# Reading an antibody interface with a Bacteroidota endonuclease

The starting design is an antibody Fv modelled against an endonuclease from Bacteroidota. Its heavy chain, VH, meets a charged loop, while its light chain, VL, spreads aromatic side chains over neighbouring strands and a helix.

Target, possibly one domain of the enzyme: MDIFVYILFSIKDDDRFEFGFASDLETRIKAHNQGLSPLTKNFRPWKLFATKKVETRSQAAIMVKDLRRMKSKDGMVIYMLQNDFVVSKE

Starting design: VH: QVQLQQSGADLVRPGASVKLSCTASGFDFTDYSMHWVKQRPEQGLEWIGRINPGNGDTKYAPKFQDKATLTADTSSNTAYLQLSSLTSEDTAVYYCGRPSSLNSWGQGTTLTVSS VL: DIVMTQSQKLMSTSVGDRVSITCKASQIVYFFVAWYQQKPGQSPKPLIYLAFFRHTGVPDRFTGSGSGTDFTLTINNVQSDDLADYFCLQHFDDPKTFGAGTKLELK

Modelled complex:
Amino acid sequence: MDIFVYILFSIKDDDRFEFGFASDLETRIKAHNQGLSPLTKNFRPWKLFATKKVETRSQAAIMVKDLRRMKSKDGMVIYMLQNDFVVSKE
Amino acid sequence: QVQLQQSGADLVRPGASVKLSCTASGFDFTDYSMHWVKQRPEQGLEWIGRINPGNGDTKYAPKFQDKATLTADTSSNTAYLQLSSLTSEDTAVYYCGRPSSLNSWGQGTTLTVSS
Amino acid sequence: DIVMTQSQKLMSTSVGDRVSITCKASQIVYFFVAWYQQKPGQSPKPLIYLAFFRHTGVPDRFTGSGSGTDFTLTINNVQSDDLADYFCLQHFDDPKTFGAGTKLELK
């Protein structure tokens, strides 16, 4: 079973990014957009910006923690590039 | 639905000041910075600055630092652009917009500075 | 300040053509570029945000591409309604800066 670290952006506020991990990205994004998380419900709708496939939930949790420590747009992007995140192109 | 309603066209004399307004609805006014943009036909679009209505913090482009003053009134969900010491170079259309990517724009306010 | 350069001021095209409008940043802006359409007497209409993502209601014949410093807005199957000015914005760093625009007209 594949595990993905994901980066979402708010369509309502596209300087706002959120991070998480899931094995089923579509279901997780749908849950955020249904308002099931207090952290994301006020800035719906959310769209997938980038993903990274990882092998374990432990690895995913570490990456999410690292992303949440970034204080700037360039810090987030540098981390993405160093860790081979794939940007969603829709 | 996000809406940004701007004040009507204005004709003013050089040396005066003017205060343009932008009234917001359809989002929490204090959650987003409001941005202002100047457009002249031959000079294009220029970002003036932004204000965070929640705490009053502002940022200005250097060329507008001594020209523009941004304020916000959270009780009326209205952002203001004040332009001082008006000259013919201030004749332009002024837009408000949000968020930083400007995915919503007001209809624009035409300012004419003429003797 | 980050300068956004649209090297083509005017592009002539025909209905049904594919057109590519470019925008080059003087510094890296990663993905923080938006594209707008503007017709005379109207406010700018958002088309693309974060380099790739179409704004709600924008037809899928409009696509955004690029990253870093080089960005492209592509219009497939140009329609007469697409005749307008097109410009880019970087919103990575302050001051936010716009390209000078590209006017699209029919041959």

Numbering is sequential along each chain, and binder residues carry a VH or VL label. The target's charged loop includes K12, D13, D14 and D15, its strands display F9, F17 and F49, and its helix presents K73, D74 and V77. All structures and effects on binding here are computed, not measured.

## The charged loop and its surroundings

Q: VL F52 rests against target V87 and K89, and VL H91 makes a backbone hydrogen bond to target K73. What does VL F52E/H91Q do?

A: This candidate ranks worse than the start. It cannot be placed reliably on the target, so contacts offer no explanation.

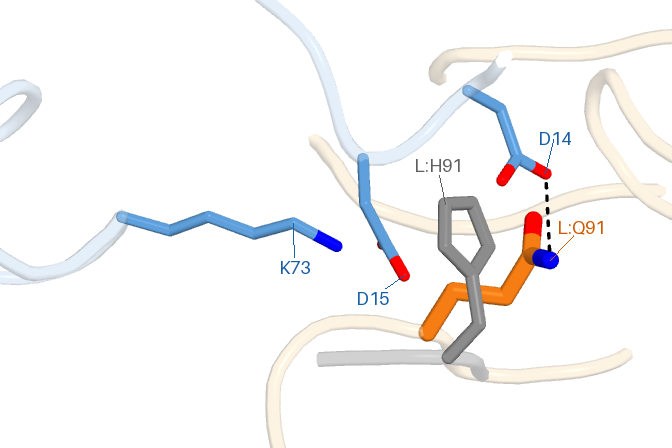
VL H91Q near target D14, D15 and K73, with the old side chain gray, the new one orange and target residues blue. Here and below, any dashes link polar atoms that lie close in one sampled model; the description keeps to bonds found in a majority of the models.

Q: VH Y32 touches target K12, D13 and F43, while framework residue VL Y49 touches target F9. How does VH Y32N with VL Y49H fare?

A: It ranks better, and both mutations are kept. VH N32 hydrogen-bonds to target D13, and VL H49 to target D14. Smaller polar side chains may suit this acidic loop, though their separate contributions are unresolved here.

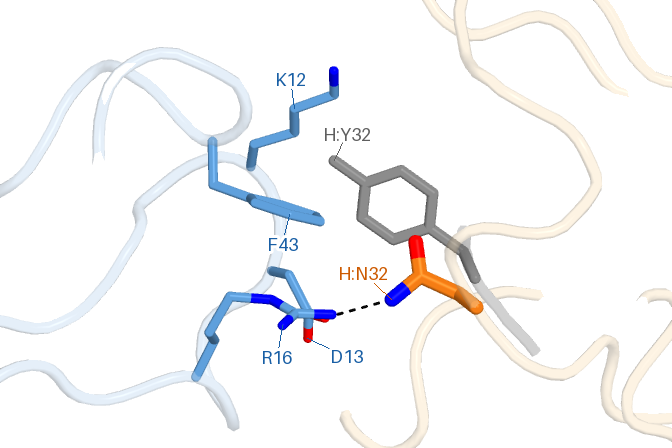
VH Y32N beside target K12, D13, R16 and F43.

Q: VH P99 lies against target D13, and VL H91 now hydrogen-bonds to target D15 as well as K73. What follows from VH P99T with VL H91K?

A: The pair is expected to enhance affinity greatly and joins the best design so far. VH T99 hydrogen-bonds to the backbone of target K12, replacing VH R98 in that role, and VL K91 forms a salt bridge with target D14. VH S100 switches its bonding from target D15 to D13 and D14, while VH N32 loses its bond. Either mutation could help: threonine can donate hydrogen bonds where proline cannot, and lysine complements the aspartates.

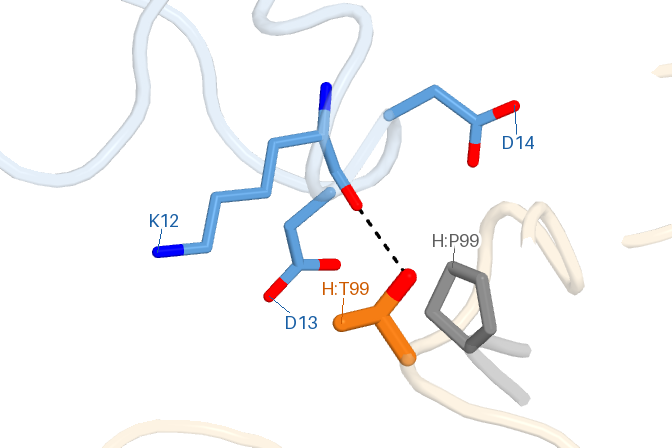
VH P99T beside target K12, D13 and D14.

## The helix and the interface edges

Q: VL F32 contacts target F17, K73 and V77. VL R54 has a backbone hydrogen bond to target K47 and a salt bridge with target E90. What about VL F32Y/R54N?

A: It ranks far worse. The tyrosine loses target F17, and the asparagine only grazes target K47, with no salt bridge. Lost hydrophobic contact and lost charge pairing are both plausible costs.

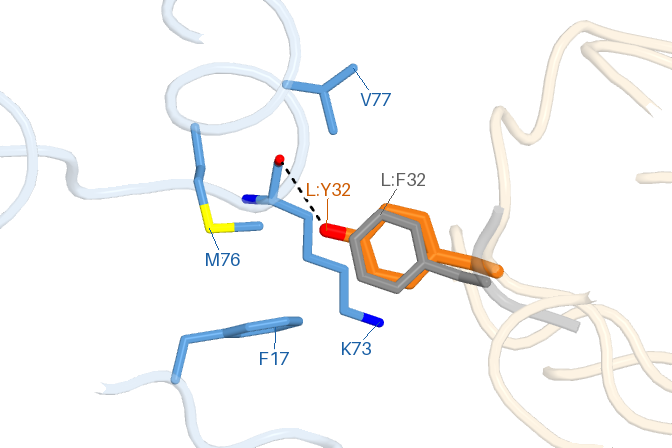
VL F32Y among target F17, K73, M76 and V77.

Q: VH N32 now just brushes target K12. What happens with the reversion VH N32Y?

A: It is expected to reduce affinity. The ring regains target K12, D13 and F43, but VH T99 loses its packing and hydrogen bond with target K12. The bulkier residue probably disturbs how CDR-H3 meets the loop.

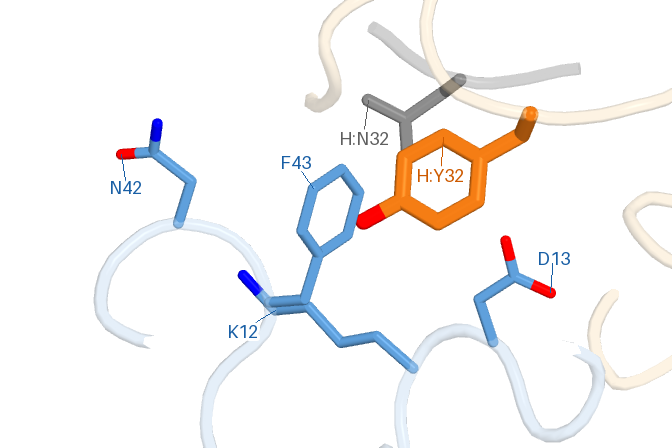
VH N32Y near target K12, D13, N42 and F43.

Q: VL R54 engages target K47 and E90, and VL F92 leans on target K73 and D74. Where does VL R54Y/F92E rank?

A: Far worse than the best design so far. The tyrosine finds no lasting contact. The glutamate makes a backbone hydrogen bond to target K73 but brings negative charge close to target D74, so repulsion may add to the loss of the arginine's interactions.

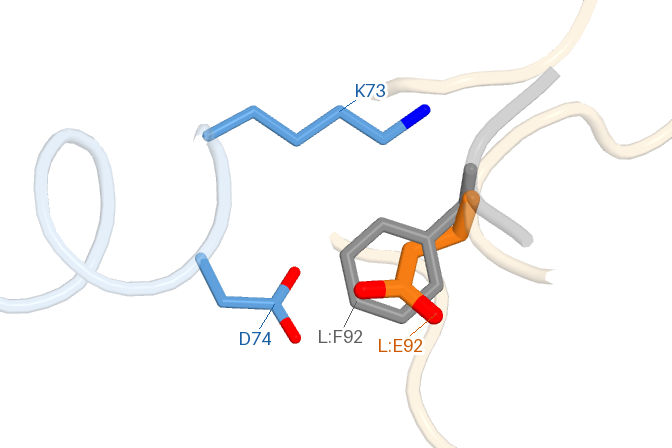
VL F92E beside target K73 and D74.

Q: VL F52 still covers target V87 and K89. What does VL F52S do alone?

A: It is expected to enhance affinity and is carried forward. The serine makes only glancing contact with target E90, while VH S100 gains a backbone hydrogen bond to target D13. The local contacts do not explain the gain, though removing the ring may let the Fv settle differently.

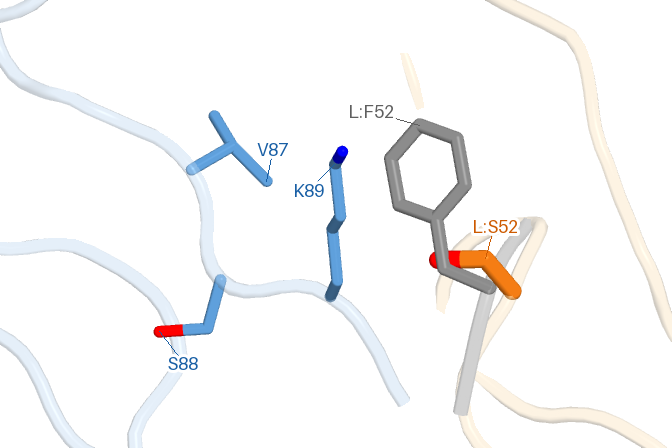
VL F52S beside target V87, S88 and K89.

Q: VH N32 skims target K12, and VL F92 sits against target K73 and D74. How does VH N32Y with VL F92S compare?

A: This candidate ranks far worse. The serine scarcely reaches the helix, and as the tyrosine recovers its old contacts, VH T99 again lets go of target K12. Either change could contribute.

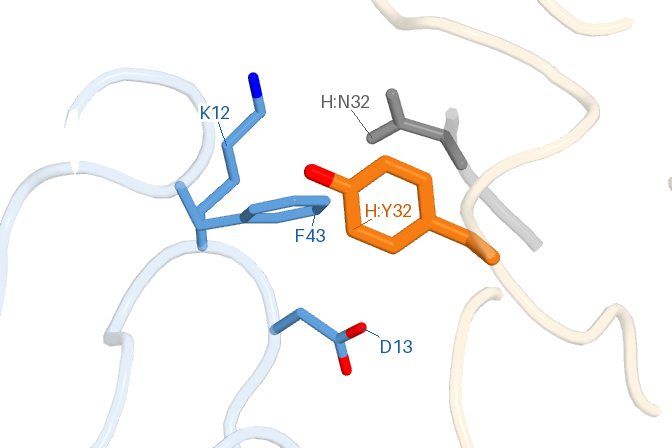
VH N32Y with target K12, D13 and F43.

## Across the strands and the loop

Q: VL F53 lies over target F9, F49, S88 and E90, next to the backbone hydrogen bond from VL R54 to target K47. What is the effect of VL F53H/R54Y?

A: A large reduction in affinity is expected. The histidine retains most of the packing and hydrogen-bonds to the backbone of target S88 and E90, but the tyrosine loses the bond to target K47. CDR-H3 also loses bonds to the loop, and the new ones apparently do not compensate.

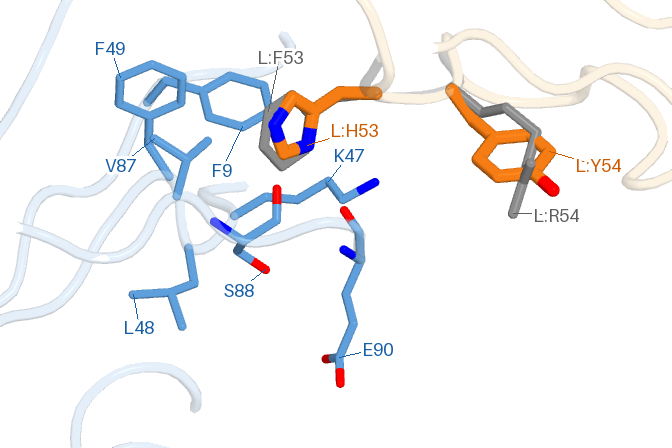
VL F53H/R54Y with target F9, K47, L48, F49, V87, S88 and E90.

Q: VL K91 pairs with target D14 and makes a backbone hydrogen bond to target K73. How does VL K91W fare?

A: It ranks far worse. Tryptophan keeps the backbone bond and touches target D14, but the salt bridge disappears, as does the hold of VH T99 on target K12. This single mutation suggests that charge serves the position better than bulk.

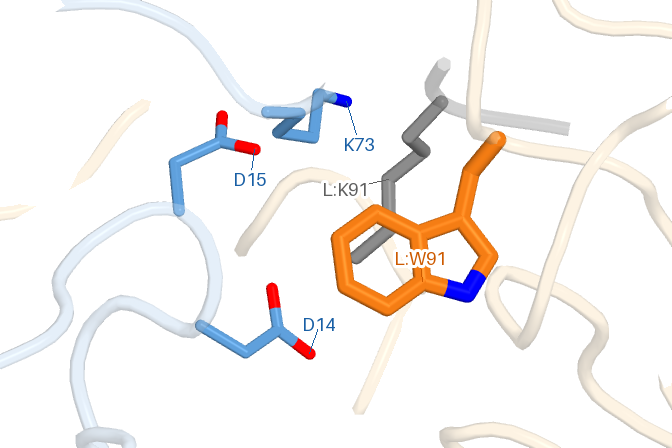
VL K91W near target D14, D15 and K73.

Q: VH N32 still has minimal contact with target K12. What does VH N32Y do alone, now that VL S52 is present?

A: It is expected to reduce affinity sharply. Tyrosine once more reaches target K12, D13 and F43 while VH T99 loses target K12, a trade that seems consistently unfavorable. This mutation could therefore account for the earlier result with VL F92S, leaving that serine's effect uncertain.

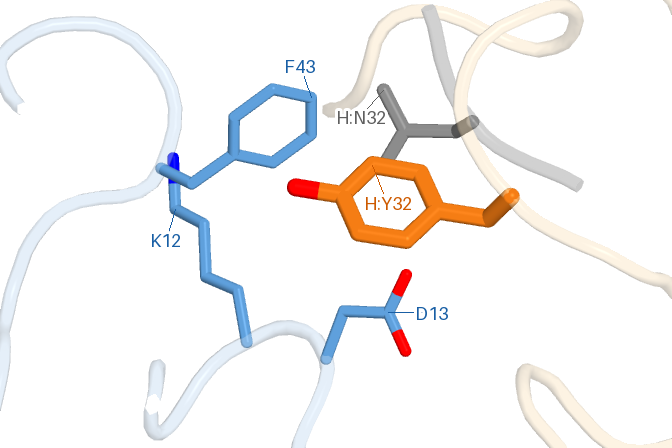
VH N32Y against target K12, D13 and F43.

Q: VH S101 hydrogen-bonds to the backbone of target I11, D13 and D14, and VL L50 nestles against target F9, F17 and F49. What about VH S101Q with VL L50I?

A: The candidate ranks far worse, and no dependable binding arrangement emerges. Both sites may be sensitive to side-chain shape, but there are no contacts to confirm this.

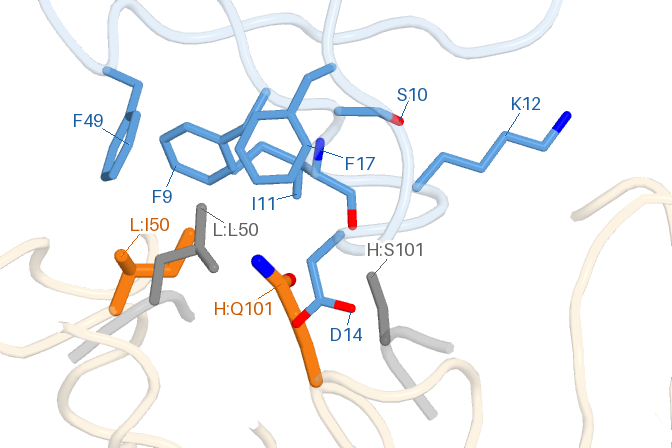
VH S101Q and VL L50I with target F9, S10, I11, K12, D14, F17 and F49.

Q: VL H49 touches target F9 and I11 and hydrogen-bonds to target D14. VL F53 contacts target F9, F49, S88 and E90. What comes of VL H49Y/F53Y?

A: Affinity is expected to fall steeply. VL Y49 keeps the packing but loses the hydrogen bond, while VL Y53 exchanges target F49 and S88 for K47. VL L50 also loses target F17, suggesting that the larger side chains shift the fit across the strands.

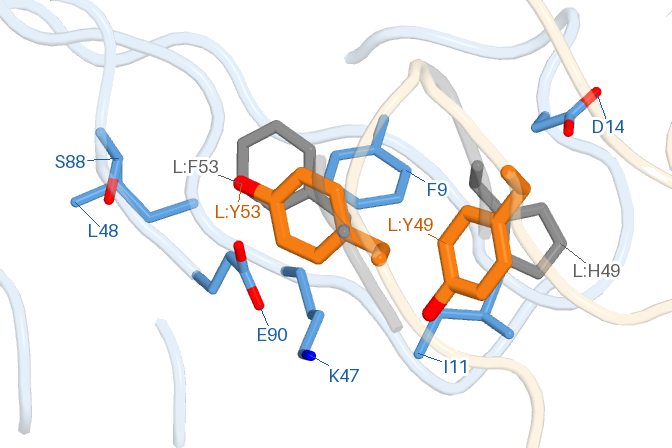
VL H49Y/F53Y with target F9, I11, D14, K47, L48, S88 and E90.

Q: VH N32 lightly touches target K12, and VH S101 bonds along the loop's backbone. How does VH N32D/S101Q rank?

A: Far worse, despite a new salt bridge from the aspartate to target K12. The glutamine bonds to the backbone of target S10 and I11, giving up the bonds to D13 and D14, and VL H49 loses target F9 and I11. The longer side chain may displace its neighbours, though its effect is not isolated.

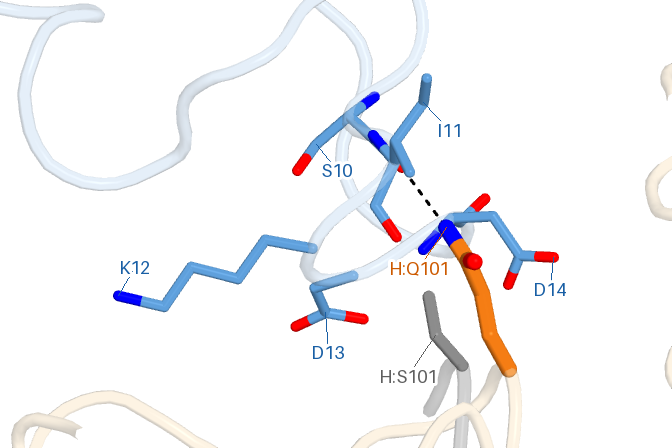
VH S101Q beside target S10, I11, K12, D13 and D14.

## CDR-L1, CDR-H3 and the edge of CDR-L2

Q: VL F31 meets target F49, and VL F32 meets target F17, K73 and V77. What does VL F31E/F32Y do?

A: It ranks far worse and has no reliable placement. Adding a charge and a hydroxyl against largely hydrophobic surface may be costly, but this is inference from chemistry alone.

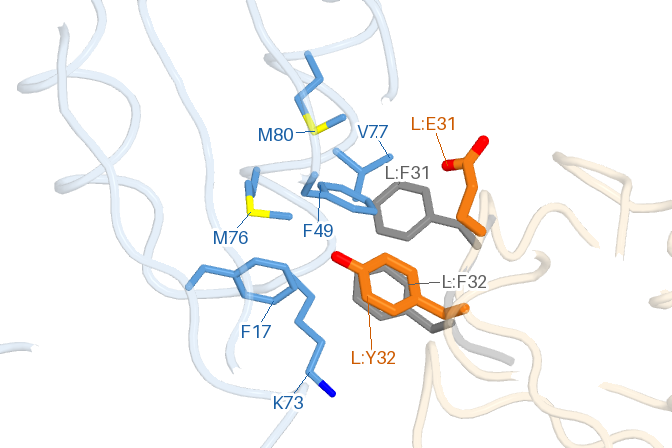
VL F31E/F32Y with target F17, F49, K73, M76, V77 and M80.

Q: VH S100 hydrogen-bonds to target D13 and D14 and touches D15, while VL S52 grazes target E90. How does VH S100W with VL S52L fare?

A: The pair is expected to reduce affinity greatly. Tryptophan engages only target D15, and VH S101 loses its bonds to target I11 and D14. The leucine hardly reaches target V87 and S88. A bulky ring plausibly disrupts the close bonding of CDR-H3, although the leucine may contribute too.

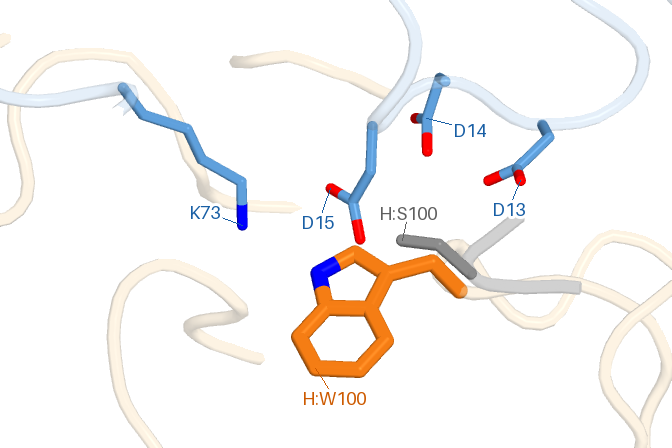
VH S100W near target D13, D14, D15 and K73.

Q: VL F32 spans target F17, K73 and V77, and VL S52 sits at the fringe of target E90. What happens with VL F32Y/S52D?

A: This candidate ranks far worse, without a trustworthy pose to explain why. The hydroxyl may suit its hydrophobic surroundings poorly, or the aspartate may repel target E90.

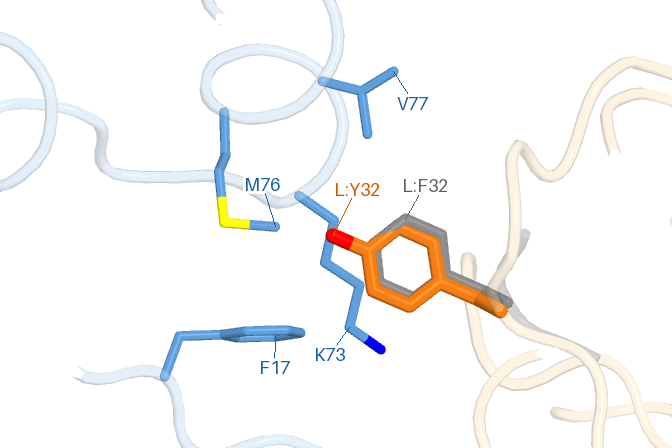
VL F32Y laid onto the earlier design's pose, with target F17, K73, M76 and V77.

## The whole interface

The best design overall carries VH Y32N/P99T and VL Y49H/F52S/H91K. It ranks far better than the start, and its interface is predicted with confidence.

Final design: VH: QVQLQQSGADLVRPGASVKLSCTASGFDFTDNSMHWVKQRPEQGLEWIGRINPGNGDTKYAPKFQDKATLTADTSSNTAYLQLSSLTSEDTAVYYCGRTSSLNSWGQGTTLTVSS VL: DIVMTQSQKLMSTSVGDRVSITCKASQIVYFFVAWYQQKPGQSPKPLIHLASFRHTGVPDRFTGSGSGTDFTLTINNVQSDDLADYFCLQKFDDPKTFGAGTKLELK

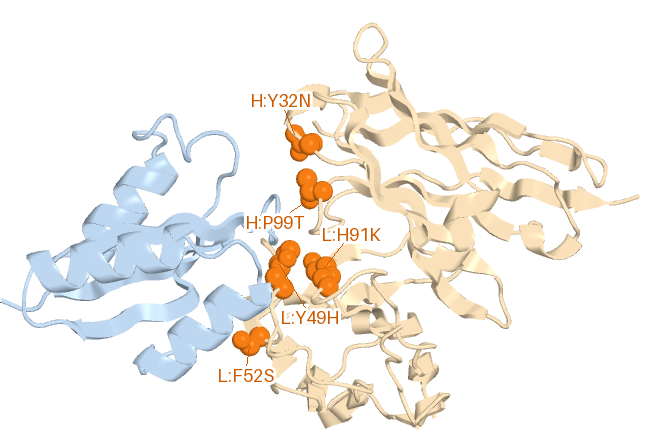
The final complex, with the target pale blue, the binder pale orange and side chains that differ from the start as orange spheres.

At the target's I11 to D15 loop, the predictions favor compact hydrogen-bonding residues: VH T99, S100, S101 and N103, with much of the bonding directed at the target's backbone. They also favor a positive charge at VL 91 and histidine at VL 49, both facing target D14.

Over the strands and helix, the favored design keeps hydrophobic contact through VL Y30, F31, F32, L50, F53 and F92, with VL R54 bonding to target K47. Evidence for individual positions is weaker here, since these mutations come in pairs and VL Y30 is never varied.

At the edges, the predictions prefer asparagine at VH 32 and serine at VL 52 to aromatic rings that touch more of the target. They argue against bulk beside the charged loop, against losing the salt bridge to target D14 and, more tentatively, against acidic residues near target D74 or E90 and polar groups on the hydrophobic patch.